# Mutating an antibody Fv against a methylated-DNA–protein-cysteine methyltransferase

The starting design was an antibody Fv that rested both its heavy chain (HC) and its light chain (LC) on a methylated-DNA–protein-cysteine methyltransferase from an Actinomycetes bacterium. All structures and binding effects described here were computed, not measured.

Target sequence: MAKALIDTPIGALTVIANDVGVCRVWFGDLNENATGTAVADAHLETALTQLREYFDGERTSFDVTIDRSGRAGFRGEVLDALETVSFGQTTTYGDLAARAGRPKAARAVGSAMATNPIAIIVPCHRVLPTGGGVGQFGGGVPAKEWLLRREGSLD

Starting design: VH: EVQLVESGGGLVQPGGSLRLSCAASGFTFSSLGIHWVRQAPGKGLEWIGEIYPSGGLSNVHEKFKDRFTISVDKAKNSAYLQMNSLRAEDTAVYYCTRQESGYGFFQWLDVWGQGTLVTVSS VL: DIQLTQSPSSLSASVGDRVTITCRASESIEEVSPFILQWYQQKPGKAPKLLIYAADELESGVPSRFSGSGSGTDFTLTISSLQPEDFATYYCQQNNNRWTFGQGTKLEIK

The two are predicted to dock like this:
């Protein structure tokens, strides 16, 4: 697998790619960068370039091949539906549950979101609770607020 | 064993400053949030704020924003609460606590320090 | 911020009693409410201890006599048969954006 760390305004992100595509974008440190096959290295480099452009304010959508092989059942339906939430837009846990075919399953949506391996590119930060505030986020509330402000969804 | 230990509490005069430390052992600071919570004598729990060590981003309650700051030193595996312009109503036990990340968006405070007492009195 | 109001503020009960403590949120958080509400126990001179997370999930090592339920704006903590070690103060807590606690419920031995 190809692995690299990228520094961002919301902290360090670990980016991992395999021969299929990007399989992880997550918060935290990486002990060492690693090269993979030429194909995995190419997927990684594309993702790093586009993530830098996103954080610099120059990109609003990603053209990155991602590995969806772990998507099964309702969790998979939720992550697929999540990819349809565009830059600058937000949705709710209940609305995403409805889009995924189980309108009463907001708790299960929360669980699916928590296991999203590819943060930002699969835009889990765009899912908000009703009733105020931005809700929680795997990278923490300040990071979620930063992303939402970057996207124009939060003042 | 996972532990948080606060230190730096004590007696301080009104208008003074104090820096509290929260040293972690048994885990390394990462994407998990570290929180400060206080409790005045005979009163309930009051959230002060949080910090996420990986990015150094913090979120301090508006009530405290002008006087309190939260920081982290990842090399020392420690978080800090800097308190300025202290008042008598800041007298409390101050806890640091760790945010557990069970399912990413649904988080709770699973590890608490024993607390350090700050007394603001002439 | 979402305010949490606990009821009652204090109560007296006997060992073996069934006790119910309520926590009401100032705003509807129905969509995510089971996910953002916790219960903590605090004994005098000690740090709080997590009992229940996500409204109804029991933390590891917590006795099964403790249970949580609720949704929307209304949540409950139930102790099915009080034990001597359960006399403490109980706090609900939410974390939708900022972390707020209820004012506490002090449970005393009768």
């Amino acid at each position: 697998m190809a692995k690299a760390l990228i520094d961002t305004p919301i902290g360090a992100l670990t980016v991992i790619a395999n021969d299929v595509g990007v399989c992880r974008v997550w918060f935290g440190d990486l002990n060492e960068n690693a090269t993979g096959t030429a194909v995995a290295d190419a997927h990684l480099e594309t993702a790093l370039t586009q993530l830098r452009e996103y954080f610099d304010g120059e990109r609003t959508s990603f053209d990155v091949t991602i590995d969806r092989s772990g998507r099964a059942g309702f969790r998979g339906e939720v992550l697929d539906a999540l990819e349809t939430v565009s830059f600058g837009q937000t949705t709710t846990y209940g609305d995403l549950a409805a889009r995924a075919g189980r309108p009463k399953a907001a708790r299960a949506v929360g669980s699916a979101m928590a296991t999203n391996p590819i943060a930002i590119i699969v835009p889990c930060h765009r899912v908000l609770p009703t009733g105020g505030g931005v809700g929680q986020f795997g990278g923490g509330v300040p990071a979620k607020e930063w992303l939402l402000r970057r996207e124009g969804s939060l003042d | 064993e996972v532990q948080l230990v606060e230190s730096g509490g004590g007696l301080v005069q009104p208008g003074g400053s104090l820096r509290l430390s929260c040293a972690a052992s048994g885990f390394t600071f990462s994407s998990l949030g570290i929180h400060w919570v206080r409790q005045a004598p005979g009163k309930g729990l009051e959230w002060i704020g949080e910090i996420y060590p990986s990015g150094g981003l913090s979120n301090v309650h508006e009530k405290f924003k002008d006087r309190f700051t939260i920081s982290v030193d990842k090399a020392k595996n420690s978080a800090y609460l800097q308190m300025n312009s202290l008042r008598a109503e800041d007298t409390a036990v101050y806890y640091c606590t760790r945010q557990e990340s069970g399912y990413g968006f649904f988080q709770w405070l699973d590890v608490w320090g024993q607390g350090t007492l700050v007394t603001v009195s002439s | 911020d979402i305010q949490l109001t606990q009821s009652p503020s204090s109560l007296s009960a006997s060992v073996g009693d069934r006790v119910t403590i309520t926590c009401r949120a100032s705003e509807s958080i129905e969509e995510v409410s089971p996910f953002i509400l916790q219960w903590y126990q605090q004994k005098p001179g000690k740090a709080p201890k997590l009992l229940i997370y996500a409204a109804d999930e029991l933390e590891s090592g917590v006795p099964s006599r403790f249970s949580g339920s609720g949704s929307g704006t209304d949540f409950t903590l139930t102790i099915s048969s009080l034990q001597p070690e359960d006399f403490a103060t109980y706090y609900c807590q939410q974390n939708n954006n900022r972390w707020t606690f209820g004012q506490g419920t002090k449970l005393e031995i009768k």

Numbering runs sequentially along each chain rather than by an antibody scheme, and residues without an HC or LC label belong to the target.

In the starting model, CDR-H3 lay against the helix carrying G110, M113 and A114 and the loop containing Q136 and F137. CDR-H2 covered I10 and the region around P142, while HC S31 met F27. The light chain reached Y93, P129 and Q136, with LC D56 and LC E57 forming salt bridges to R107.

## 1. HC S54K

The HC S54K mutant was predicted to bind far more weakly than the starting design, which remained the running best. The original serine, in CDR-H2, had only grazed G11, A12 and G28. The mutant could not be placed reliably on the target, so its contacts are unknown. A long, charged lysine may be hard to accommodate so close to the target backbone.

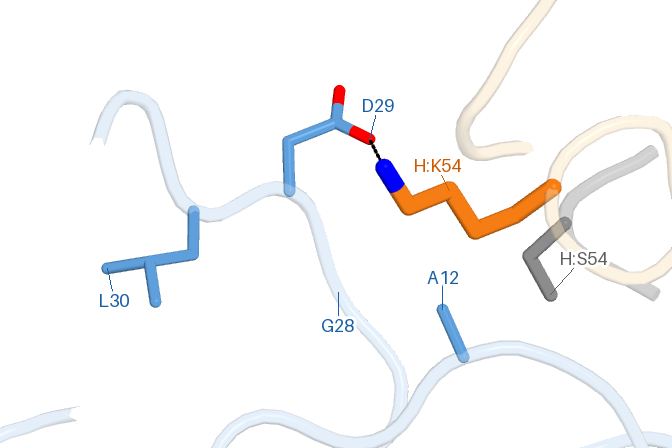
HC S54K near target A12, G28, D29 and L30, with the old side chain in gray, the new one in orange and target residues in blue. Throughout, dashed lines are the polar contacts of just the one model drawn; the text goes by what most predictions agree on, which may be fewer bonds.

## 2. LC V32A + LC A54I

As a result of LC V32A + LC A54I, predicted affinity was lost, and the pair was discarded. LC V32 in CDR-L1 had packed against Y93, and LC A54 in CDR-L2 had lightly touched R107. No dependable pose emerged for the mutant. Trimming the valine could have removed useful hydrophobic contact, or the isoleucine could have crowded R107, but the effects were not separated.

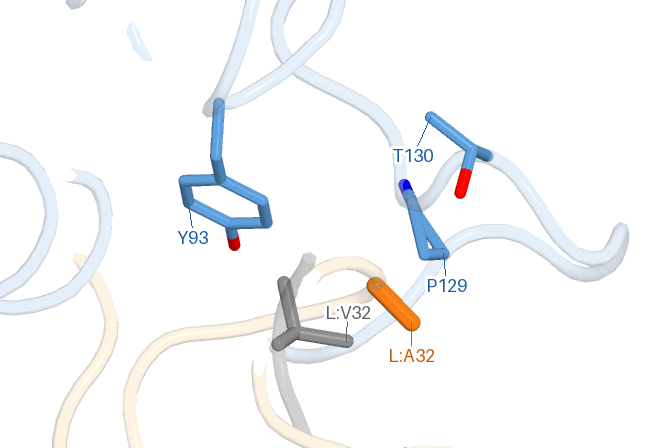
LC V32A with target Y93, P129 and T130.

## 3. LC E27T

After LC E27T, the binder showed approximate parity in computed affinity with the running best, which stayed in place. The CDR-L1 glutamate had skimmed G131 and G132, whereas threonine made no lasting contact. Elsewhere, the hydrogen bonds from LC E31 to T92 and from LC N96 to G135 disappeared, as did the LC E57 salt bridge to R107. These interactions apparently contributed little.

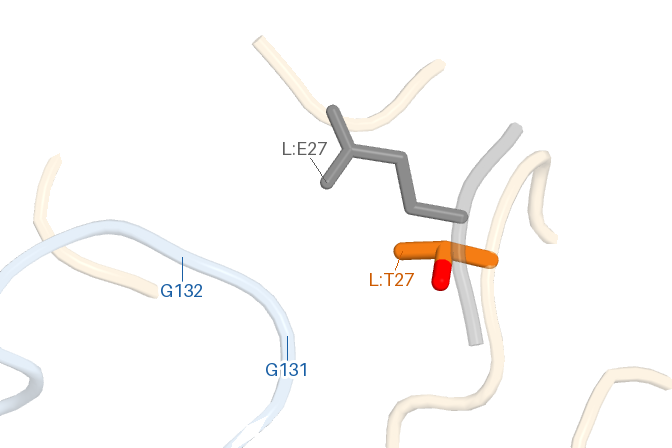
LC E27T beside target G131 and G132.

## 4. LC N95G

Modelled binding of the LC N95G mutant was weaker than that of the running best, and the asparagine was retained. This CDR-L3 residue had packed against Q136 and hydrogen-bonded to it through its own backbone. The mutant's placement was uncertain, but glycine would remove the side-chain packing and might loosen the backbone that presented the bond.

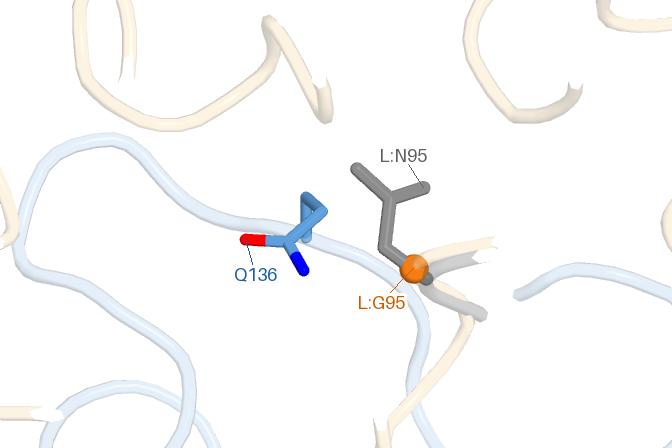
LC N95G next to target Q136.

## 5. HC S58D + HC F106L

With HC S58D + HC F106L, affinity was predicted to fall, so neither mutation was kept. HC S58 in CDR-H2 had brushed P142, and HC F106 in CDR-H3 had lain against G110. The mutant gave no trustworthy complex. Leucine may cover the flat helix surface at a glycine less well than an aromatic ring does, although the new negative charge could equally have been responsible.

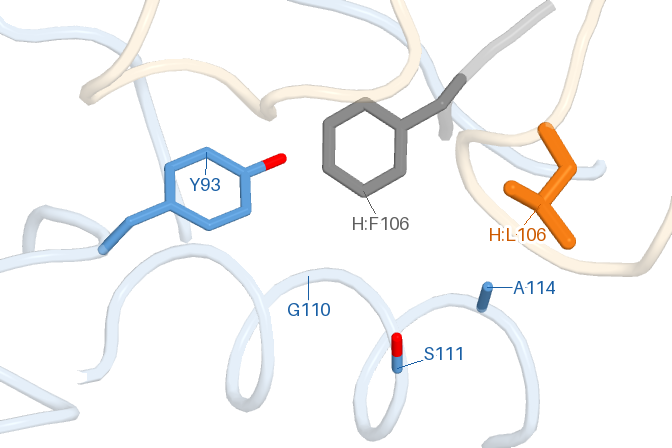
HC F106L with target Y93, G110, S111 and A114.

## 6. HC G104M + HC Q107N

After HC G104M + HC Q107N, the binder showed a predicted gain in affinity and became the running best. HC G104 in CDR-H3 had made only glancing contact with A114, F137 and G138. Methionine packed among W26, F27, A114, C124 and F137, and its backbone hydrogen-bonded to that of A114. Its flexible, nonpolar side chain seemed well suited to a hydrophobic pocket that glycine had left empty.

HC N107 hydrogen-bonded to Q136, whereas the glutamine had bonded to the F137 backbone. The light-chain interactions lost with LC E27T were lost here too. Pocket filling was the more plausible source of the gain, though this mutant alone could not establish it.

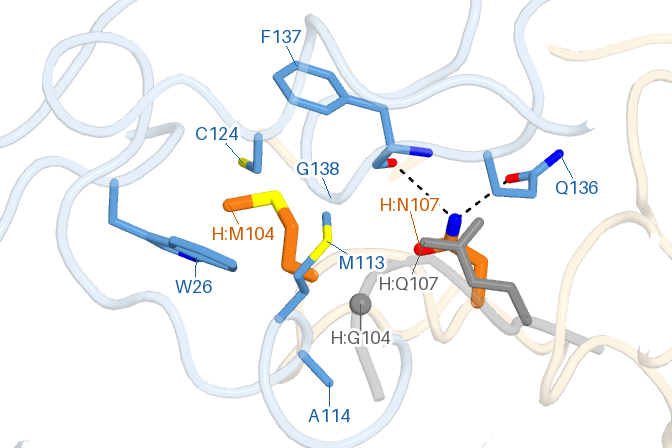
HC G104M + HC Q107N among target W26, M113, A114, C124, Q136, F137 and G138.

## 7. HC G55S

The HC G55S mutant was computed to bind more strongly than the running best and replaced it. The CDR-H2 glycine had scarcely touched P9, I10 and G11, while serine packed on I10. A small side chain probably closed a gap against this loop, enough to outweigh the loss of packing between HC S31 and F27.

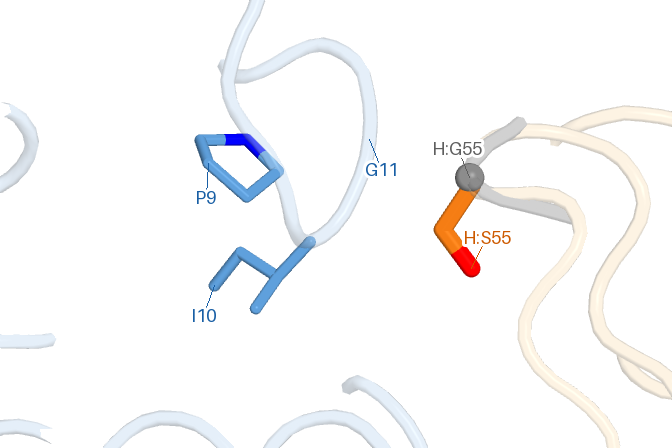
HC G55S against target P9, I10 and G11.

## 8. HC Y103P + LC D56I

As a result of HC Y103P + LC D56I, modelled affinity declined, and the running best was unchanged. The CDR-H3 tyrosine had packed on A114, whereas proline merely grazed A114 and T115. LC D56 no longer held a steady contact in the running best, and isoleucine made none either. Proline may have constrained the loop beside HC M104 unfavorably, but the light-chain mutation could also have contributed.

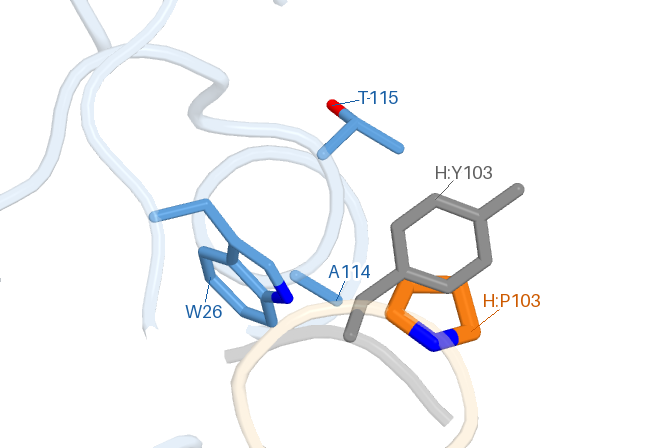
HC Y103P near target W26, A114 and T115.

## 9. HC Y103G

After HC Y103G, the binder was expected to gain affinity, and the mutant became the running best. Glycine gave up the tyrosine's packing on A114 and only brushed A114 and G138. Elsewhere, HC S31 regained F27, and HC N59 packed on P142 and hydrogen-bonded to E145. Removing the ring, or freeing the backbone, may have let the heavy chain settle more closely. The result also suggested that lost tyrosine packing was not what had hurt the proline mutant.

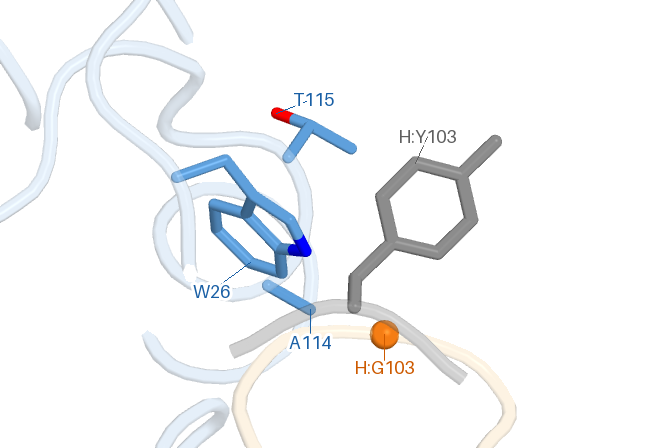
HC Y103G near target W26, A114 and T115.

## 10. HC S54N + HC N107Q

Predicted binding of the HC S54N + HC N107Q mutant was stronger than that of the running best, and both mutations were carried forward. Where serine had barely reached the target, HC N54 packed on G11 and A12 and hydrogen-bonded to the A12 backbone. A compact, neutral amide plausibly suited this exposed backbone in a way that lysine had not.

The reversion to HC Q107 kept the packing on Q136 but gave up the hydrogen bond to it. That bond thus appeared dispensable, although the gain could not be assigned to either mutation alone.

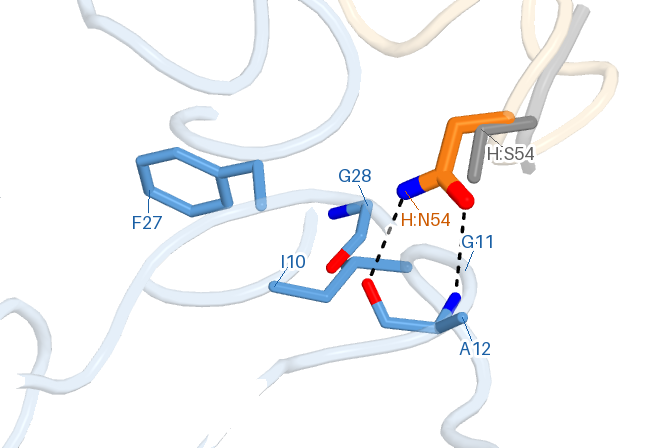
HC S54N with target I10, G11, A12, F27 and G28.

## 11. HC G102R

With HC G102R, computed affinity was neither appreciably gained nor lost, and the mutation was not adopted. Neither glycine nor arginine engaged the target steadily from this CDR-H3 position, which probably explains the tolerance. The loss of packing between LC N97 and G132 had little apparent effect.

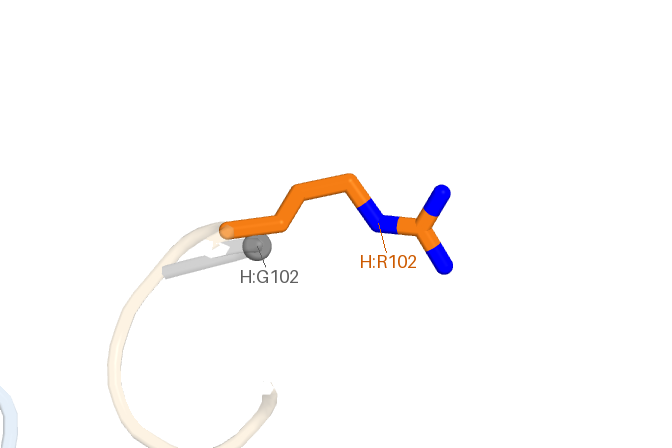
HC G102R, with no target residue close enough to be drawn.

## 12. HC Y52G + LC V32K

After HC Y52G + LC V32K, the binder showed a large predicted loss in affinity, and the running best stood. HC Y52 in CDR-H2 had packed on G140 and P142, and glycine kept no stable contact. LC V32, by then resting on P129, gave way to a lysine that lay against T130. HC E50 picked up P142, while LC N97 lost G132. Removing an aromatic ring from a glycine- and proline-rich surface was a likely cost, but the lysine may have added to it.

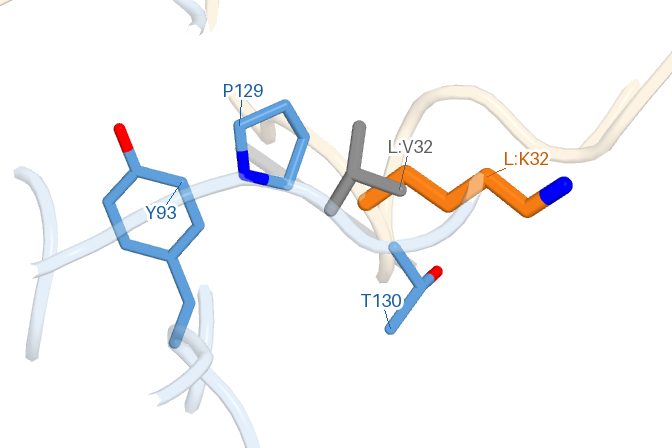
LC V32K with target Y93, P129 and T130.

## 13. HC Y52W + HC F106Y

The HC Y52W + HC F106Y mutant was modelled as binding about on par with the running best and did not displace it. Tryptophan kept the packing on G140 and P142 and extended it to G139. HC Y106 lay on A114, as the phenylalanine now did, and added a hydrogen bond to S111. HC E50 also met P142, and HC Q99 hydrogen-bonded to Q136. Both positions seemed to tolerate another aromatic residue, but the contacts did not explain why the additions brought no benefit.

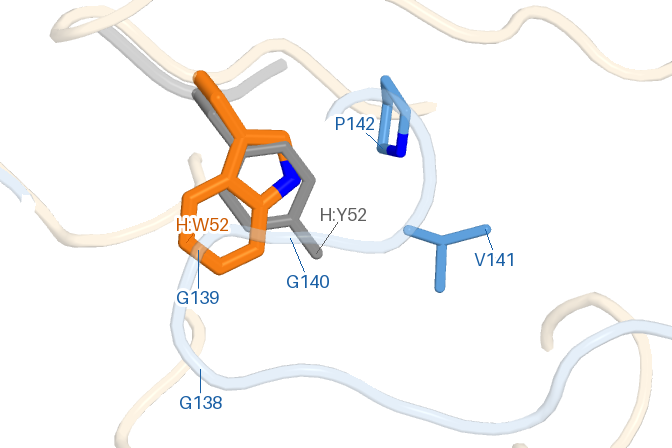
HC Y52W over target G138, G139, G140, V141 and P142.

## 14. HC L57T + HC G103N

As a result of HC L57T + HC G103N, predicted affinity fell sharply, and the pair was rejected. HC L57 in CDR-H2 had bridged I10 and P142, whereas the shorter, more polar threonine reached only P142. HC N103 grazed W26, A114 and G138, just as glycine had.

HC N59 lost P142 and HC F105 lost Q136, while new packing appeared between HC F106 and G110, LC E31 and A106, and LC V32 and Y93. This pattern suggested a shift of the Fv, caused by the lost hydrophobic bridge, a less accommodating CDR-H3, or both.

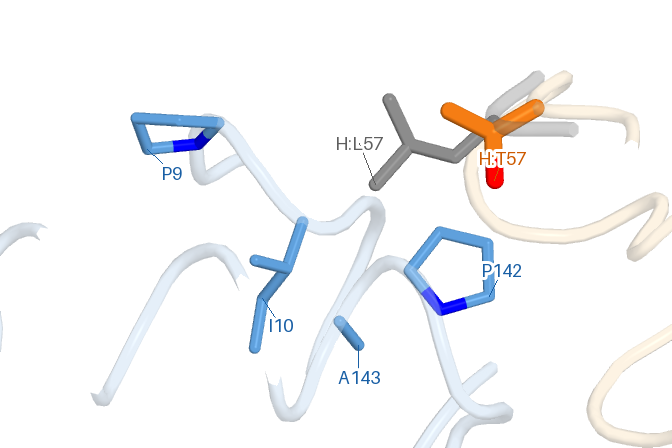
HC L57T with target P9, I10, P142 and A143.

## The best design and what the target favors

The best design was the tenth mutant, which differed from the start by HC S54N + HC G55S + HC Y103G + HC G104M. It was predicted to bind far better than the starting design, through a confidently modelled interface.

Final design: VH: EVQLVESGGGLVQPGGSLRLSCAASGFTFSSLGIHWVRQAPGKGLEWIGEIYPNSGLSNVHEKFKDRFTISVDKAKNSAYLQMNSLRAEDTAVYYCTRQESGGMFFQWLDVWGQGTLVTVSS VL: DIQLTQSPSSLSASVGDRVTITCRASESIEEVSPFILQWYQQKPGKAPKLLIYAADELESGVPSRFSGSGSGTDFTLTISSLQPEDFATYYCQQNNNRWTFGQGTKLEIK

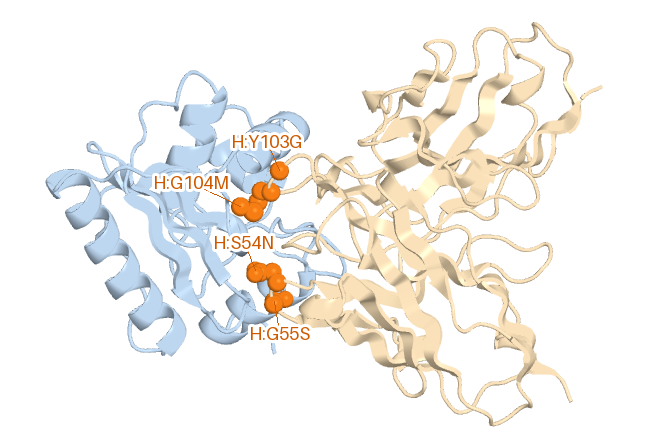
The final complex, with the target in pale blue, the binder in pale orange and the side chains that differ from the start as orange spheres.

In CDR-H3, the predictions favored a flexible hydrophobic side chain, HC M104, in the pocket formed by W26, F27, A114, A119, C124 and F137, with backbone hydrogen bonds to A114 and G138. Glycine was the preferred neighbor at HC 103, and the better designs kept aromatic residues at HC 105, against Y93 and Q136, and HC 106, against A114.

In CDR-H2, they favored an aromatic ring at HC 52 over G140 and P142, a neutral amide at HC 54 for the A12 backbone, serine at HC 55 against I10, and leucine at HC 57 spanning I10 and P142. The light chain was best left with LC N95 on Q136, LC V32 on P129 and LC D56 paired with R107.

The clearest mutations to avoid, by prediction, were lysine at HC 54 and glycine at LC 95. Shrinking HC Y52 or HC L57, replacing LC V32, and placing leucine at HC 106 or proline or asparagine at HC 103 were also disfavored, though only in double mutants. The substitutions at LC 27 and HC 102, where contact was slight or absent, offered no predicted advantage.